Designing a Minibinder Against a Nucleotidyltransferase Domain

A methionine sits midway along a helix on the target, a nucleotidyltransferase domain-containing protein from the Terrabacteria group. That helix and a neighboring strand form the site for a 66-residue minibinder. All structures and binding outcomes here are computed predictions, not laboratory measurements.

Target sequence: MDKRKNKRKIASRETIIRKLKEATASLEKEIKIDKVYLFGSYANGNPRDYSDVDVAVISPDFGKNFINETVFLMEFFHKTGLIVEPHVYTRDEYKEAIEGTFLYDEVIQKGITI

Starting binder: QRPFLNLSDDDLEDYLIRLMRIMPRRLPRDELEDAFVEILERFSGHPHFDDEFLDLFLEYFDEAIQ

Structure prediction before any mutation:
Amino acid sequence: MDKRKNKRKIASRETIIRKLKEATASLEKEIKIDKVYLFGSYANGNPRDYSDVDVAVISPDFGKNFINETVFLMEFFHKTGLIVEPHVYTRDEYKEAIEGTFLYDEVIQKGITI
Amino acid sequence: QRPFLNLSDDDLEDYLIRLMRIMPRRLPRDELEDAFVEILERFSGHPHFDDEFLDLFLEYFDEAIQ
Repeated sequence: MDKRKNKRKIASRETIIRKLKEATASLEKEIKIDKVYLFGSYANGNPRDYSDVDVAVISPDFGKNFINETVFLMEFFHKTGLIVEPHVYTRDEYKEAIEGTFLYDEVIQKGITI
Repeated sequence: QRPFLNLSDDDLEDYLIRLMRIMPRRLPRDELEDAFVEILERFSGHPHFDDEFLDLFLEYFDEAIQ
């Protein structure tokens, strides 16, 4: 039972959370941040090796250009050694999130606040 | 200091592929076409946005607006 755990993993959830907290602290120097969530397989405990890290960032500074904002986050987190799939959300989208949407069900309810 | 020369040029293709995967999940249909056009307008002059990447881009675009 215990031996099935291979100690040579690419990254643990704890390592990912620590790197995200560090990156978020630096990101707050560039934009205002309302919330950051880790979601998906790393949050729910079923990551596979080389799984992308799903990260949601809620900011009142988002909503001007989806492409710029998404690429900006990809570049920012890449500097921390994380290959992330970033999901940009506006403050209004966060306030308006309702049950049955991806943001509500998968990010807010199941995600880990960074 | 050369953020886009070697490492970021290769990373840019990966960023655009990931962006194109995210867009259909995040943008409504009427905004998707404008987003793909914006990618083309902004990045088609980049050295790594070559004919092969354009073919791949068009596949993502066609799939998204079906």

The binder's first helix lies across the target's F66, T70, M74 and H78, with arginines reaching toward D52, E85 and E93. Its second helix meets the target around I67. Each candidate swaps binder residues in the working design, the best so far, and is compared with it.

With L to M at position 16, is predicted binding tightened or loosened? Seemingly neither. Neither side chain at this first-helix position holds a steady contact with the target, and the leucine stays.

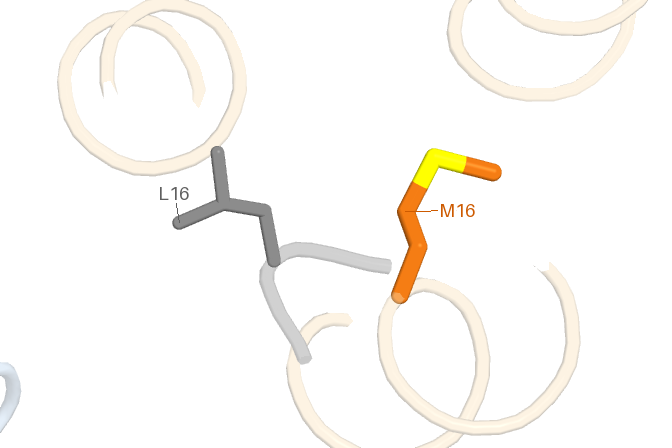
L to M at position 16, with no target residue near enough to draw; close-ups show the old side chain in gray, the new in orange and target residues in blue. The close-ups each come from a single predicted structure, whose polar contacts are dashed; the text goes by what most predictions agree on, which may be fewer bonds.

What does R to I at position 42 do to predicted affinity? It raises it. This second-helix arginine gives up a hydrogen bond to target N68, and isoleucine only grazes I67, N68 and V71. The benefit may be indirect, since binder F4 now settles against the target's V71, M74 and E75. The swap joins the working design.

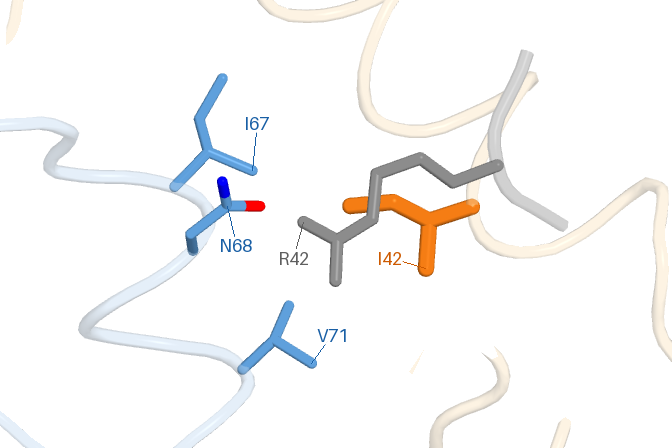
R to I at position 42 beside target I67, N68 and V71, with the old binder overlaid on the new pose.

Is D to N at position 11 a help, a hindrance or neither for modelled binding? Neither, really. The first-helix aspartate by now only brushes target H78, so little is lost when asparagine makes no steady contact. The aspartate stays.

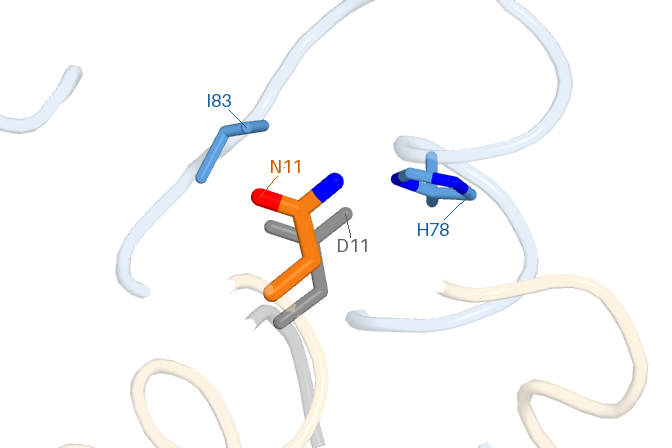
D to N at position 11, near target H78 and I83.

Say we put in A to F at position 35. Gain, loss or no real change? A large predicted loss. The ring, on the second helix, packs against target I67, which alanine scarcely reaches, but binder I22 and L27 both leave target F66. The extra bulk probably disturbs how the helices sit, so the alanine stays.

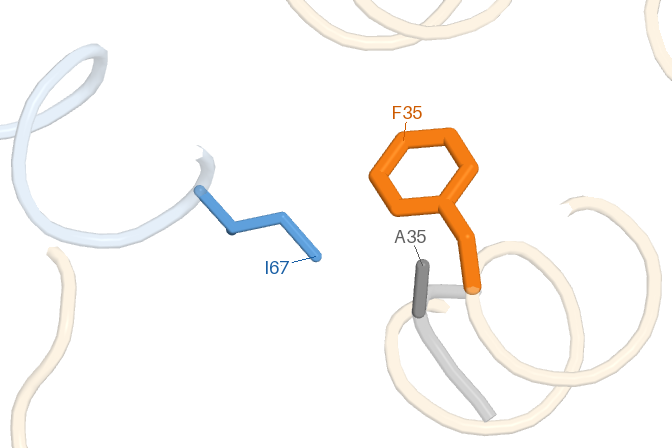
A to F at position 35, next to target I67.

Does D to H at position 11 tighten or loosen modelled binding? Neither, it appears. Like asparagine, histidine finds no lasting partner, which suggests that the aspartate's light touch on target H78 matters little. The working design is unchanged.

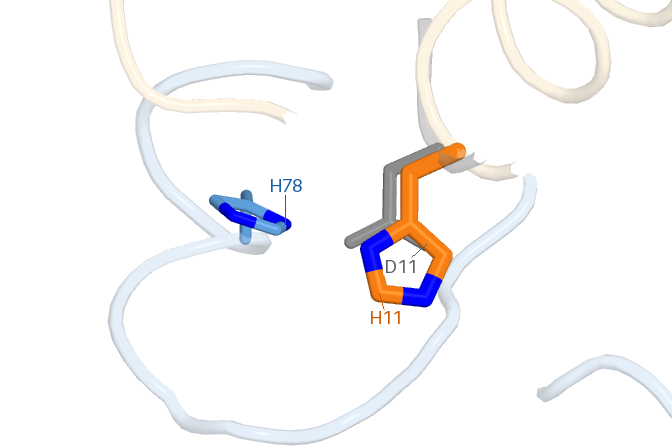
D to H at position 11, near target H78.

What do Y to W at position 15 and M to A at position 23, both in the first helix, do to predicted affinity? They raise it. Tyrosine packs on the target's M74 and H78 and hydrogen-bonds to the latter; tryptophan drops that bond but spreads its broader ring over E75 too. Alanine largely withdraws from methionine's contacts with target F66 and I67.

The binder's N-terminal loop also shifts: F4 leaves target V71 and M74, R2 forms a salt bridge with E75, and P3 moves onto H78 and K79. Both swaps are kept, though this candidate cannot divide the credit.

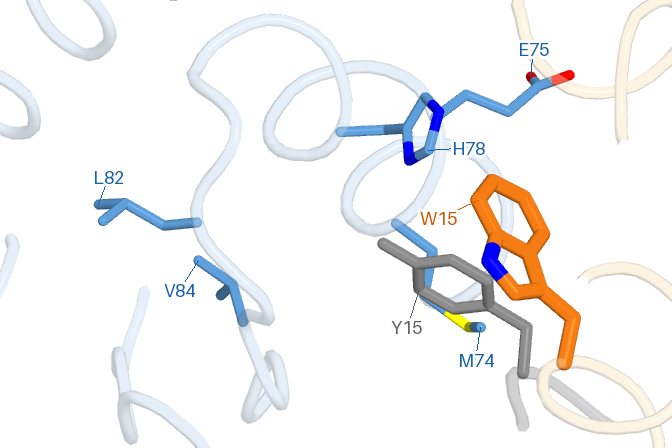
Y to W at position 15, with target M74, E75 and H78.

What is the verdict on L to F at position 19: help, hindrance or neither? A severe hindrance, by prediction. Leucine, mid-helix, nestles among the target's T70, V71 and M74. Phenylalanine keeps these and adds I67, but binder P3 loses target H78. The spot probably fits leucine too closely to accept a rigid ring, and leucine remains.

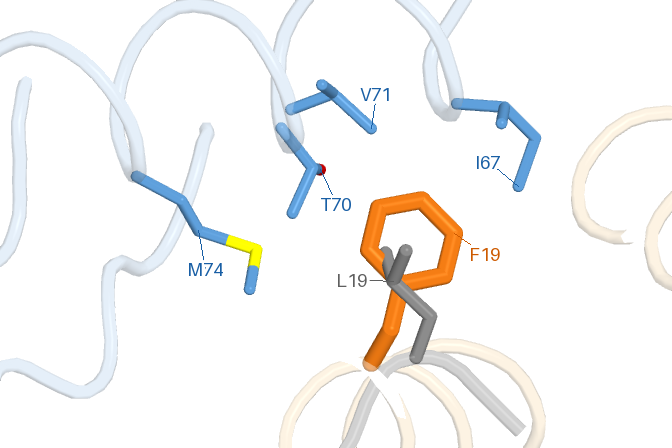
L to F at position 19, among target I67, T70, V71 and M74.

Suppose we make L to F at position 7. Does binding gain or lose? It is predicted to lose. Either residue in this loop only skims target H78, but with phenylalanine, binder R2 and P3 let go of target E75, H78 and K79. The ring may displace the loop, and it is not kept.

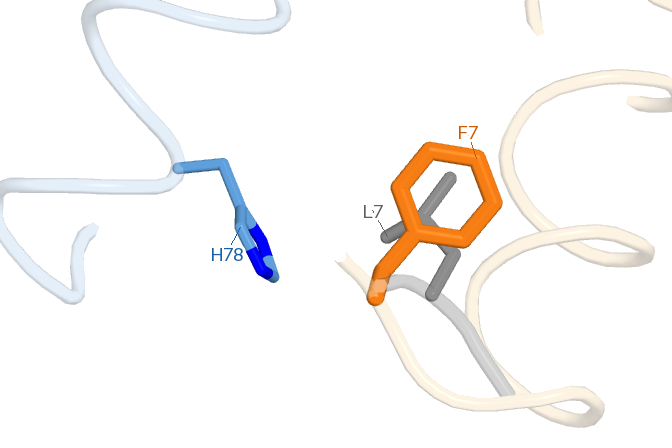
L to F at position 7, near target H78.

With R to S at position 18 and R to L at position 26, is modelled binding tightened or loosened? Loosened, by the look of it. Serine trades arginine's contacts with target M74 and the V84 backbone for packing and a hydrogen bond at E85. Leucine touches target V88 and Y89 but loses F66 and the hydrogen bond to the V88 backbone. Either first-helix swap could be responsible, and both are dropped.

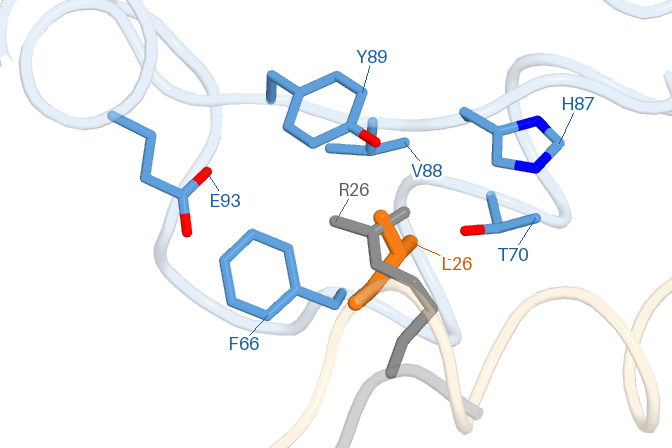
R to L at position 26, with target F66, V88 and Y89.

What does W to L at position 15 do to predicted affinity? It lowers it sharply. Leucine reaches only target M74, losing E75 and H78, and binder R2 and P3 lose their hold nearby. The broad ring, which stays, seems both to cover the target helix and to support the binder's loop.

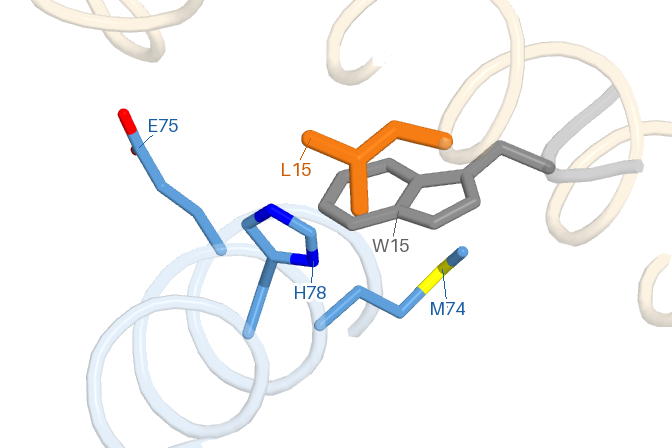
W to L at position 15, facing target M74, E75 and H78.

Does P to L at position 3 help or hinder modelled binding? Neither, really. Leucine keeps proline's packing on target E75 and H78, apparently enough here, although K79 is lost and binder F4 stops packing on E75. The proline remains.

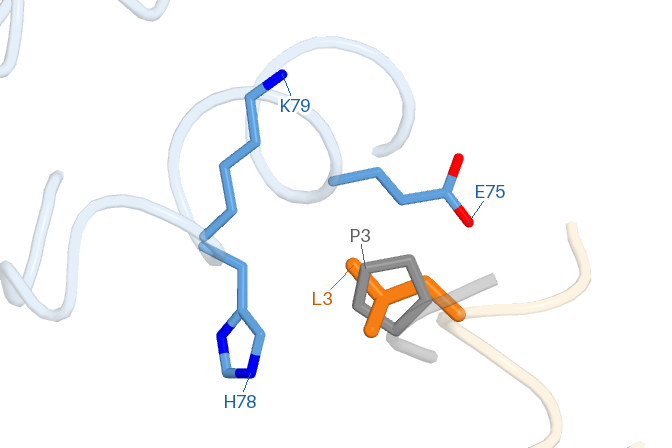
P to L at position 3, with target E75, H78 and K79.

Say we introduce R to I at position 26. Gain, loss or no real change? A heavy predicted loss. Isoleucine packs on target H87 and Y89, but gives up F66 and, like leucine, cannot hydrogen-bond to the V88 backbone. Arginine stays, probably suited by its long nonpolar stem and hydrogen-bonding tip.

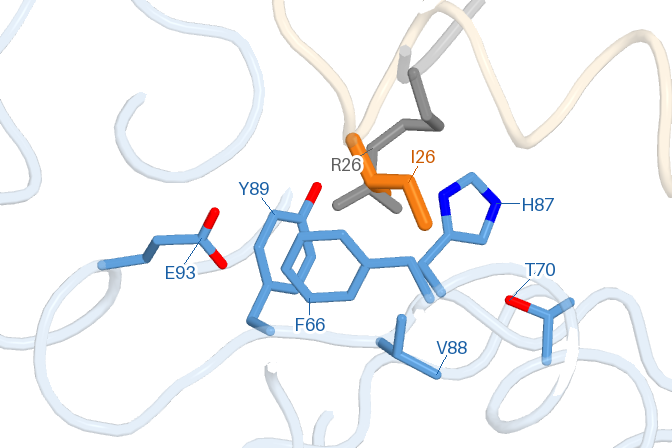
R to I at position 26, with target F66, H87, V88 and Y89.

With R to P at position 18, is predicted binding tighter or looser? Looser. Proline still touches target M74 but loses the hydrogen bond to the V84 backbone, and binder R2 and P3 slip off the target. Proline may also strain the helix, and it is discarded.

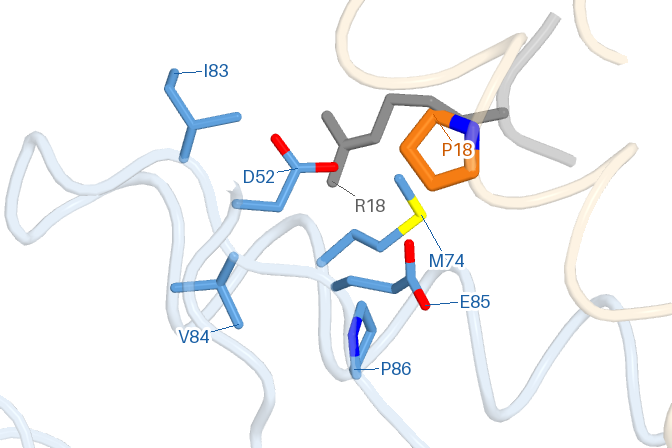
R to P at position 18, with target M74, V84 and E85.

What does E to H at position 38 do to computed affinity? It raises it. On the second helix, glutamate packs only on target I67, whereas histidine also packs on N68 and hydrogen-bonds to it. A polar ring plausibly suits this half-greasy, half-polar patch. Meanwhile binder R18 exchanges its bond to the target's V84 backbone for a salt bridge with E85. Histidine enters the working design.

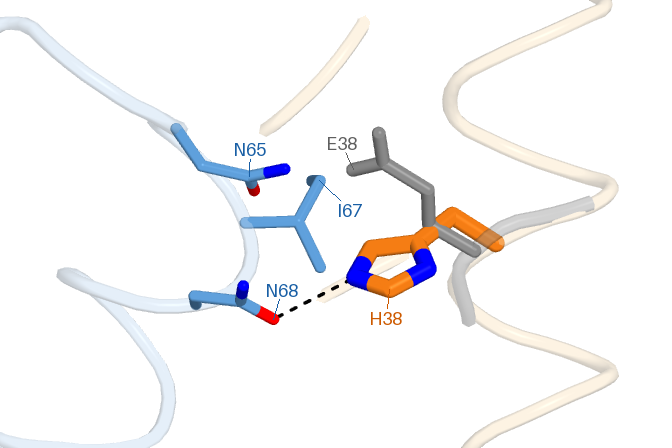
E to H at position 38, beside target N65, I67 and N68.

Is R to E at position 18 a help or a hindrance? A predicted hindrance. Glutamate preserves the packing on target M74 and E85, but puts negative charge beside D52 and E85, where arginine forms salt bridges. Repulsion is the likely cost, and arginine is retained.

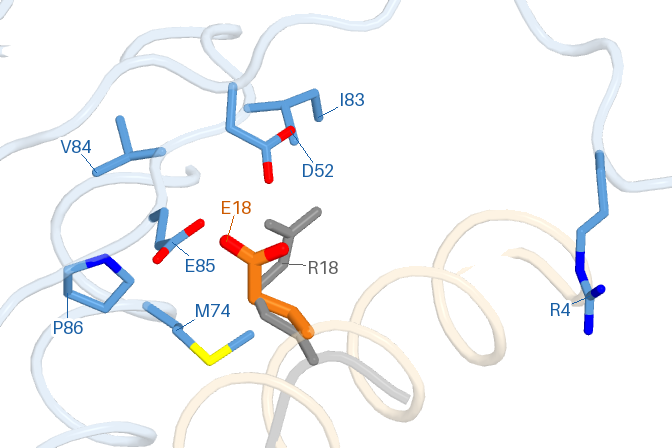
R to E at position 18, with target D52, M74 and E85.

Suppose we try P to F at position 3. Gain, loss or no real change? A predicted loss. Like leucine, phenylalanine packs on target E75 and H78, but now binder R2's salt bridge and F4's backbone hydrogen bond to E75 also disappear. The larger ring may unseat its neighbors, so proline stays.

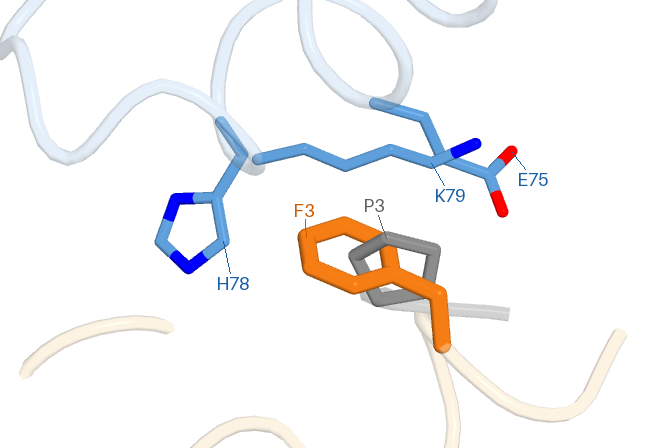
P to F at position 3, with target E75, H78 and K79.

With L to A at position 19 and L to F at position 27, is modelled binding tightened or loosened? Greatly loosened. Alanine loses leucine's packing on target T70, V71 and M74, while phenylalanine, in the loop after the first helix, keeps F66 and adds I67. The vacated space is a plausible cause, but the swaps are not tested separately. Neither is kept.

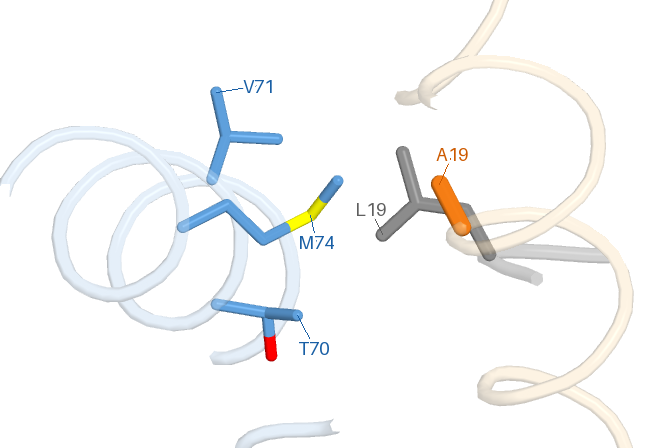
L to A at position 19, facing target T70, V71 and M74.

The best design overall carries Y to W at position 15, M to A at 23, E to H at 38 and R to I at 42. It is predicted to bind far better than the start, with a confidently modelled interface.

Final binder: QRPFLNLSDDDLEDWLIRLMRIAPRRLPRDELEDAFVHILEIFSGHPHFDDEFLDLFLEYFDEAIQ

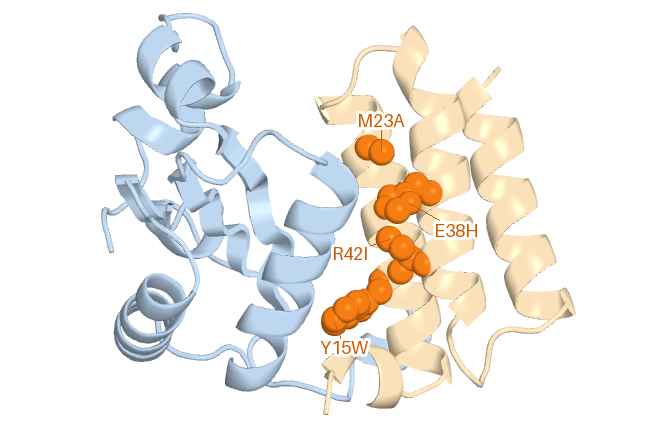
The final complex, with the target in pale blue, the binder in pale orange and side chains that differ from the start as orange spheres.

Along the target's helix, the predictions favor a broad aromatic at binder position 15, over M74, E75 and H78, and a medium-sized leucine at 19, against T70, V71 and M74. They favor arginine at 18, facing the acidic D52 and E85, and at 26, spanning F66, Y89, the V88 backbone and E93.

Near target I67 and N68, they favor a small residue at binder position 35, histidine at 38 and isoleucine over arginine at 42. Binder I22 and L27 cover target F66, while R2, P3 and F4 hold E75. Positions 11 and 16 tolerate the swaps tried. The predictions argue against phenylalanine at 3, 7, 19 or 35, leucine at 15, acid or proline at 18, and a short hydrophobic side chain at 26.